Client: The target is a ferritin-like domain-containing protein from the DPANN group: MTIRTWVCKICGDPYVGEEKPTQCPFCGADSKYIIHGDKYNEPVVDNLTDISRDNVTAAIKLEVDNSQFYFCASKKASTIELQKRVHALGKVEAEHASLLAKMIKAQKPVIDRNAGECSGDNKAFVQEAHDREQRAIEHYKKFLEQATEPRVKQVFAALVEIETTHIELADNTKL

My starting minibinder is: VDPRRLARAQRRYDRAEARFIRAYFRDFAEAMRTGRDDVLDQGGGSDEGWSPNYLRQRARFLRAHRRLKRAR

The two are predicted to dock like this:
Amino acid sequence: MTIRTWVCKICGDPYVGEEKPTQCPFCGADSKYIIHGDKYNEPVVDNLTDISRDNVTAAIKLEVDNSQFYFCASKKASTIELQKRVHALGKVEAEHASLLAKMIKAQKPVIDRNAGECSGDNKAFVQEAHDREQRAIEHYKKFLEQATEPRVKQVFAALVEIETTHIELADNTKL
Amino acid sequence: VDPRRLARAQRRYDRAEARFIRAYFRDFAEAMRTGRDDVLDQGGGSDEGWSPNYLRQRARFLRAHRRLKRAR
């Protein structure tokens, strides 16, 4: 039995463990993107198009806004289960913003955990989470269709998959 | 492919990996001991909660896999 590093091809962050995780604990990407650390190759985006630069820039803002919403909800949710869940989702969305910024060589985005706005009860928080994730999926499918760069396509395809799991989580949340 | 260069890069990667794994468990054990497991930011956009040593070893490890790729 050997402790080793596992690297996610989407976010590039290393996980430490004996077994490959079923999903990336940082960005939520499926196990199909997770490989042994010594096999990881940092992806390169050559000749980034203006359209993809604009789309990735928009995606960064969307992920920052969603992260800050989740952190707001985590402070106001009335049950520990929901508090912990949305706190974890806030961290995942922050990781998405960071990996998107790396792809276009932009500065690491700032997440202000106190700047988010949210209101209502647990039901309202779950509904807003669902709506935000649905809008993200709609945008990322468009950005995927507009992309020609293999790395940009890979990232938006993975984000669509990841955000879909967030919808499923919201849909299955007991209130 | 130069076998000596590849062997050196592999040894550097293996050492960097071992040091990173040790730093990870050191930080994780401290967080568990102090009841602060939710402050280690595994979700990305912040290095909050990780020690300077962990961050240094992570950076060295990530550079080591680039060197290994170039040697292959």

Consultant: Every structure and binding outcome here is a computed prediction, not a measurement.

Client: In the binder's second helix, His65 rests against the target's Tyr40. Tell me what swapping histidine 65 to tyrosine does to affinity.

Consultant: It lowers predicted affinity, so the starting design remains the parent, our best so far. The candidate has no reliable docked position, perhaps because the larger ring crowds this spot.

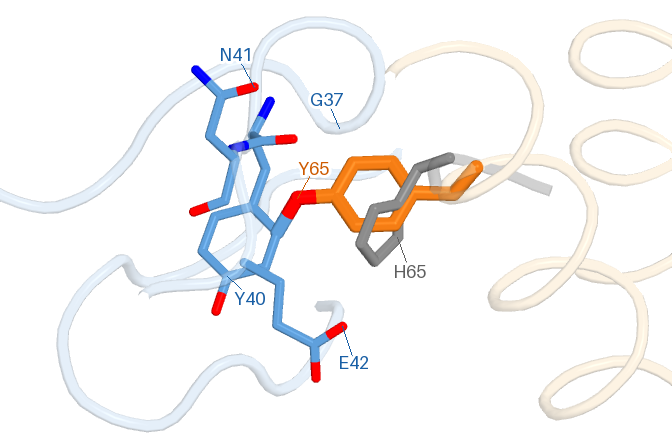
Histidine 65 to tyrosine, with the old side chain gray, the new one orange, and target residues Gly37, Tyr40, Asn41 and Glu42 blue. Throughout, dashed lines are the polar contacts of just the one model drawn; the text goes by what most predictions agree on, which may be fewer bonds.

Client: Does swapping that same histidine 65 to glutamine make the binder less effective?

Consultant: No, it is predicted to be far more effective, and becomes the parent. Gln65 keeps the Tyr40 contact and hydrogen-bonds to the backbone of target Gly37. A slim, flexible amide probably reaches where the rings cannot. Elsewhere, binder Arg58 trades target Pro14 for a salt bridge with target Asp13, and binder Asp47 loses its bridge to target Lys108.

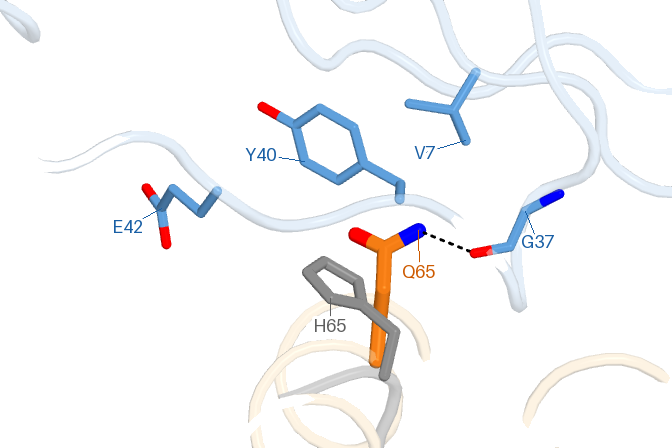
Histidine 65 to glutamine, near target Gly37, Tyr40 and Glu42.

Client: Glu17, in the binder's first helix, lies against target Thr5, hydrogen-bonding to its backbone and side chain. Which binds more tightly, the parent or glutamate 17 to leucine?

Consultant: The parent, by a wide predicted margin. The candidate finds no dependable pose. Leucine's side chain cannot hydrogen-bond, which likely removes an anchor on that target strand.

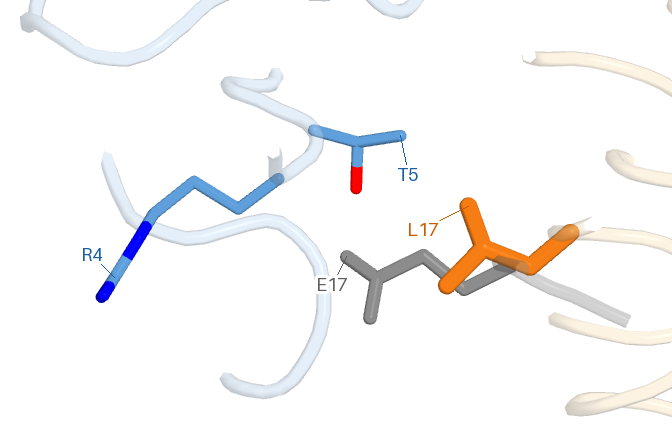
Glutamate 17 to leucine, beside target Arg4 and Thr5.

Client: Binder Arg67, in the second helix, has no lasting target contact. Arginine 67 to alanine: gain, loss or wash?

Consultant: A predicted wash, so the parent stays. Alanine makes no steady contact either, which probably explains it, although binder Arg58 loses its salt bridge.

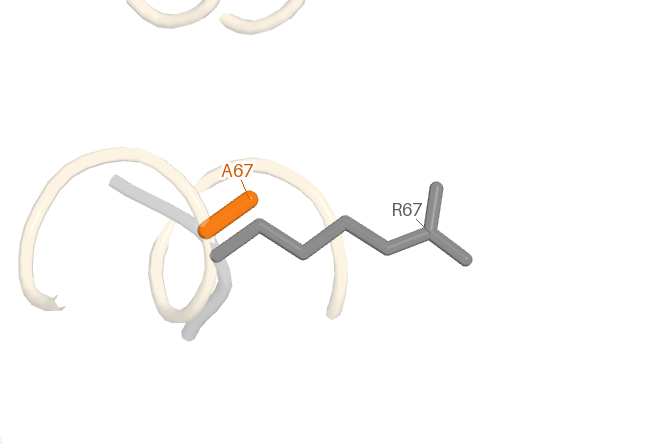
Arginine 67 to alanine, with no target residue close enough to draw.

Client: The binder's first-helix Tyr13 lies against target Gly37 and Asp38, hydrogen-bonding to Thr5 and the Asp38 backbone. What does tyrosine 13 to asparagine do to affinity?

Consultant: It lowers it sharply in the prediction, leaving no trustworthy pose. Asparagine is polar, but presumably too short to span those partners or replace the ring's packing.

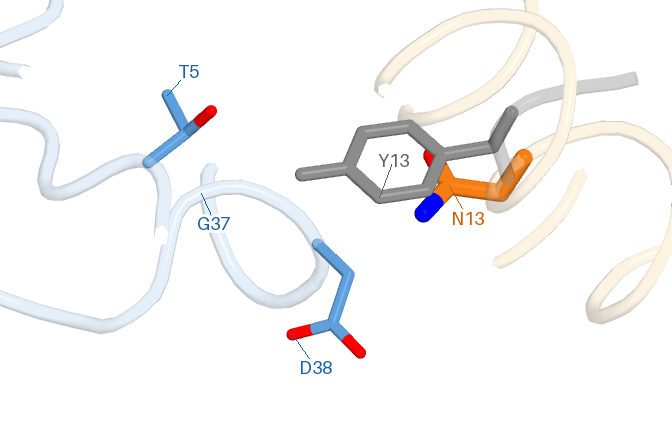
Tyrosine 13 to asparagine, by target Thr5, Gly37 and Asp38.

Client: Glu48, in the binder's loop, forms a salt bridge with target Arg113. Does glutamate 48 to aspartate weaken binding?

Consultant: No, predicted binding is about equal, and we keep the parent. The shorter acid only grazes Arg113, suggesting that bridge contributes little.

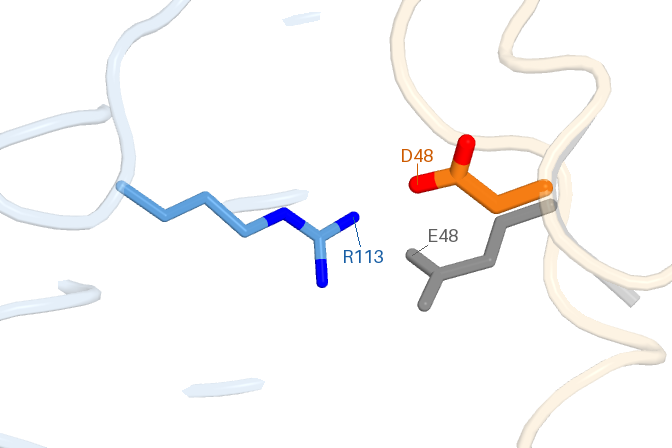
Glutamate 48 to aspartate, beside target Arg113.

Client: Back to binder Tyr13, spanning target Thr5, Gly37 and Asp38. How does tyrosine 13 to lysine compare with the parent?

Consultant: The parent is expected to bind much more tightly. The candidate's placement is uncertain. Lysine has length, but likely misses the flat ring and its hydroxyl.

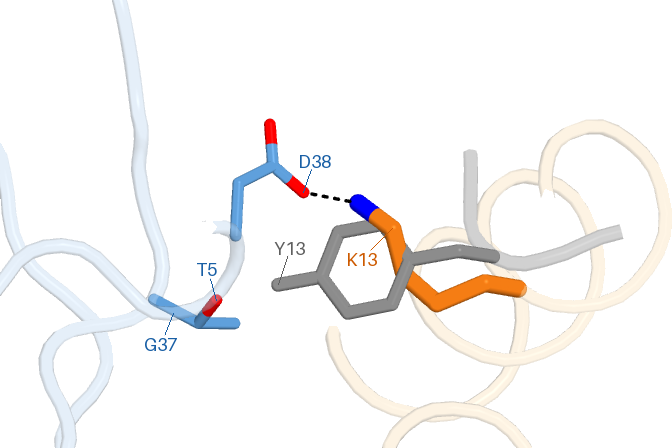
Tyrosine 13 to lysine, by target Thr5, Gly37 and Asp38.

Client: The binder's second-helix Arg58 pairs with target Asp13. Is arginine 58 to lysine a gain, a loss or a wash?

Consultant: A predicted gain, giving us a new parent. Lys58 gives up the salt bridge and settles against target Pro14. Its slimmer chain may fit the proline better, though the contacts alone don't settle why.

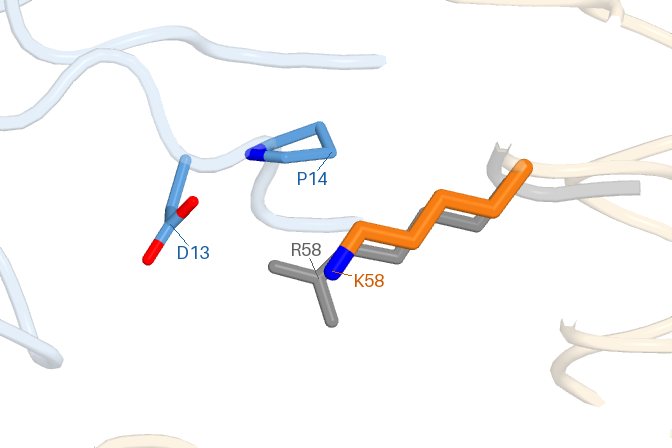
Arginine 58 to lysine, near target Asp13 and Pro14.

Client: Gly43, in the binder's loop, brushes target Phe26, Lys91 and Glu95. Tell me how glycine 43 to proline affects affinity.

Consultant: Computed affinity is essentially unchanged, so the swap is dropped. Pro43 leans on Lys91 while binder Gln42 leaves Phe26, possibly an even trade.

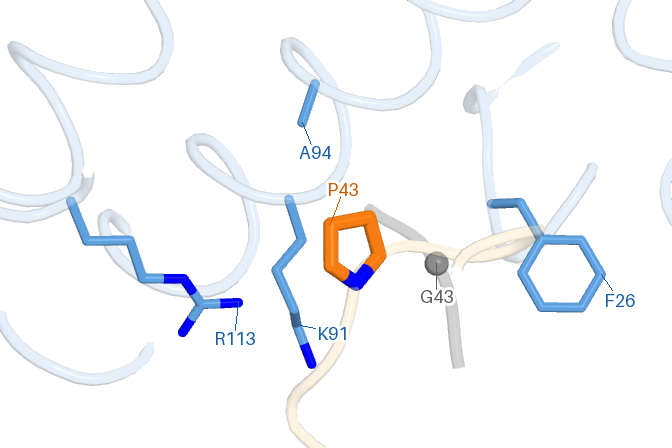
Glycine 43 to proline, among target Phe26, Lys91, Ala94 and Arg113.

Client: The binder's first-helix Tyr24 covers target Val16. Is it less effective with tyrosine 24 to histidine?

Consultant: No, about as effective by prediction, and the parent stands. Histidine covers Val16 too, so a smaller ring seems sufficient.

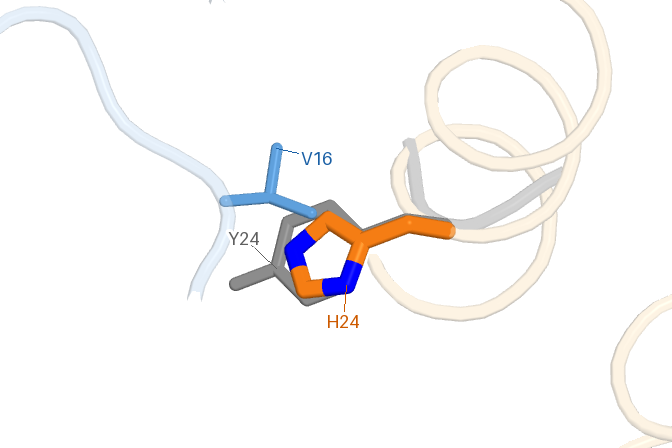
Tyrosine 24 to histidine, beside target Val16.

Client: Binder Gln10, also in the first helix, just skims target Asp38. Which binds more tightly, glutamine 10 to arginine or the parent?

Consultant: Neither; they look equivalent in the prediction, so we keep Gln10. Arginine presses against Asp38 and forms a salt bridge, and binder Glu48 bridges to target Arg113. Such pairs may be too exposed to water to add much.

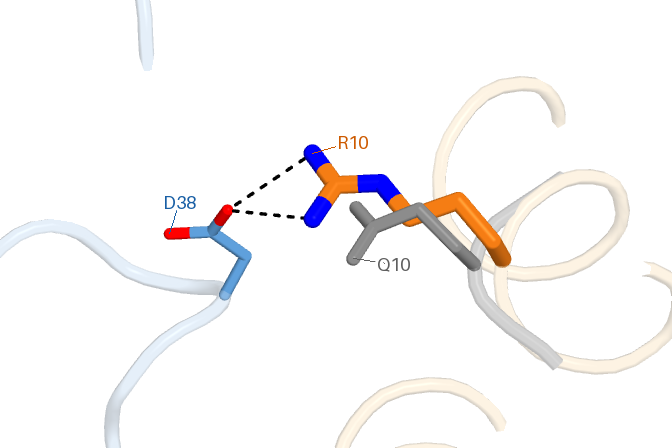
Glutamine 10 to arginine, beside target Asp38.

Client: Late in the binder's second helix, Lys69 touches target Asn41 and hydrogen-bonds to the Glu42 backbone. Lysine 69 to glutamine: gain, loss or wash?

Consultant: A computed gain, and this candidate becomes the parent. Gln69 keeps both contacts and also nestles against Glu42. Binder Arg72 gains hydrogen bonds to target Asn41 and the Tyr40 backbone, and is no longer near the like charge of target Lys39. The neutral amide may help the binder's end settle along this loop.

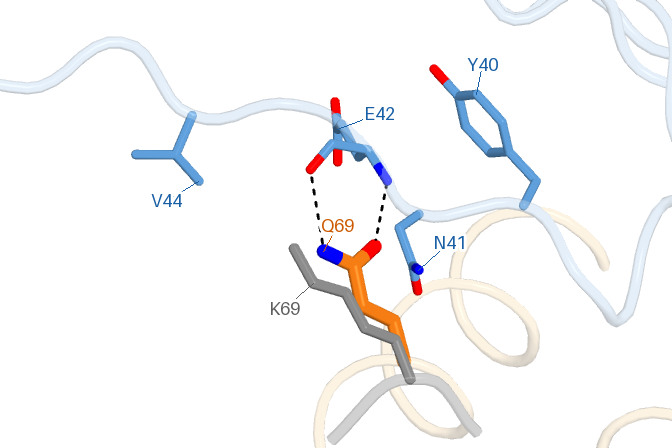
Lysine 69 to glutamine, along target Tyr40, Asn41 and Glu42.

Client: In this parent, binder Tyr13 still contacts target Thr5, Gly37 and Asp38. What does tyrosine 13 to lysine do here?

Consultant: It greatly lowers predicted affinity. Lys13 forms a salt bridge with Asp38, but the tyrosine's packing and hydrogen bonds vanish. Binder Leu68 also leaves Asp38, while binder Glu17 sits near that like charge. Charge pairing apparently cannot replace the ring's fit.

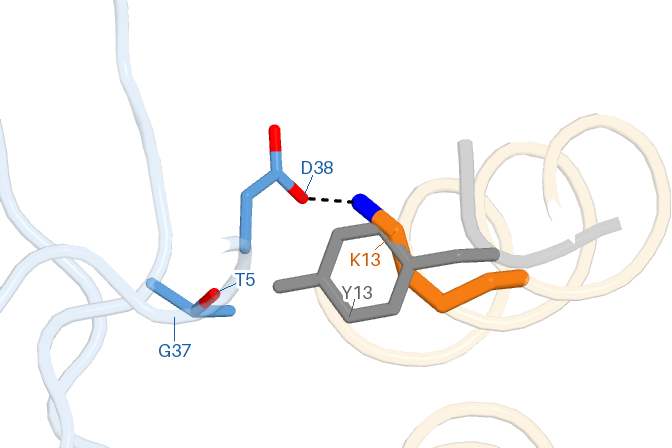
Tyrosine 13 to lysine, near target Thr5, Gly37 and Asp38.

Client: Binder Gly43 still skims target Phe26, Lys91 and Glu95. Does glycine 43 to proline make this parent less effective?

Consultant: No, the two are modelled as about equally effective, so glycine stays. Proline makes only glancing contacts. The binder's loop gains hydrogen bonds to target His87 and Asp13 but loses one to Glu95, along with its packing on Phe26. These shifts may cancel.

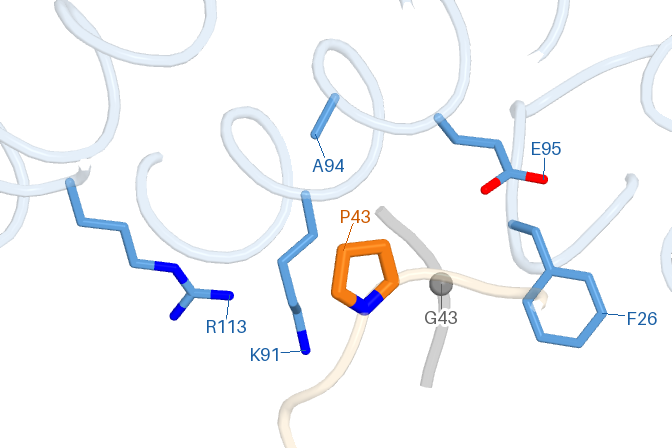
Glycine 43 to proline, near target Phe26, Lys91, Glu95 and Arg113.

Client: The binder's first-helix Ile21 sits against target Ile3, Arg4, Thr5 and Val16. How does isoleucine 21 to tyrosine compare with the parent?

Consultant: The parent is predicted to bind far more tightly. Tyr21 keeps Ile3 and Val16 but loses Arg4 and Thr5, and binder Tyr13 loses its hydrogen bond to Thr5. The bulky ring probably pushes the helix away from that strand.

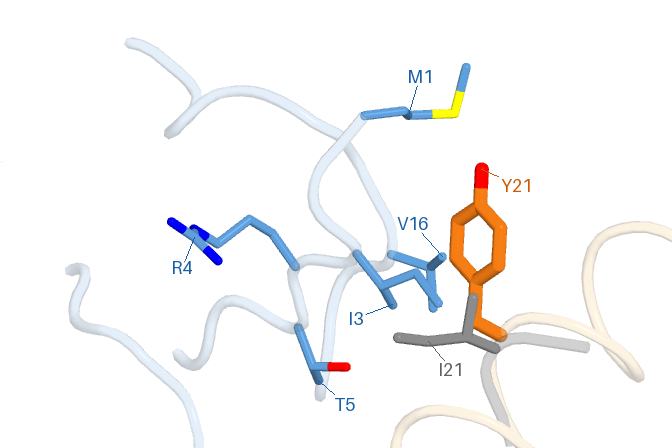
Isoleucine 21 to tyrosine, among target Ile3, Arg4, Thr5 and Val16.

Client: Which design comes out best overall?

Consultant: The one combining histidine 65 to glutamine, arginine 58 to lysine and lysine 69 to glutamine. It is predicted to bind far better than the start, with a confidently modelled interface: VDPRRLARAQRRYDRAEARFIRAYFRDFAEAMRTGRDDVLDQGGGSDEGWSPNYLRQKARFLRAQRRLQRAR

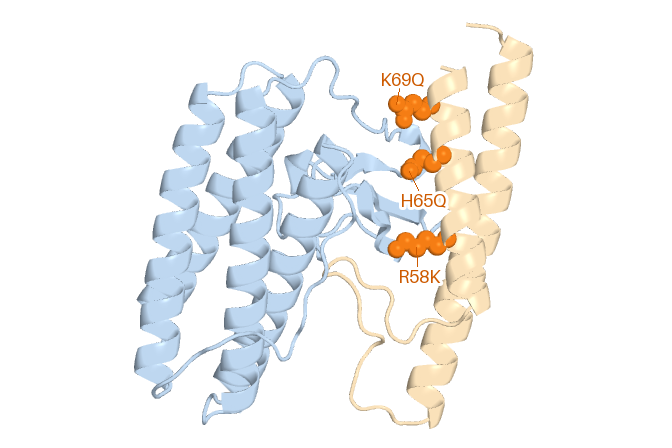
The whole final complex, target pale blue and binder pale orange, with side chains that differ from the start as orange spheres.

Client: So what does this target want from a binder?

Consultant: The predictions favor a close fit on two neighboring surfaces. On the target's strands, they favor binder Glu17 hydrogen-bonding to Thr5, compact, branched Ile21 beside it, and Lys58 against Pro14. Binder Phe20, Phe25 and Phe61 add hydrophobic cover there, though none was varied, and position 24 accepts either ring tried.

Along the target's Gly37 to Glu42 stretch, they favor the ring and hydroxyl of binder Tyr13, which also reaches Thr5, and neutral glutamines at 65 and 69 that hydrogen-bond to exposed backbone. The binder's loop reaches target Lys91, Glu95, Lys108 and Arg113, but swaps at 43 and 48 make little predicted difference, as do those at 10 and 67.

The predictions argue against replacing Tyr13 with a small or charged side chain, removing the hydrogen bonds at 17, putting a bulky ring at 21 or 65, and assuming that an extra salt bridge means tighter binding.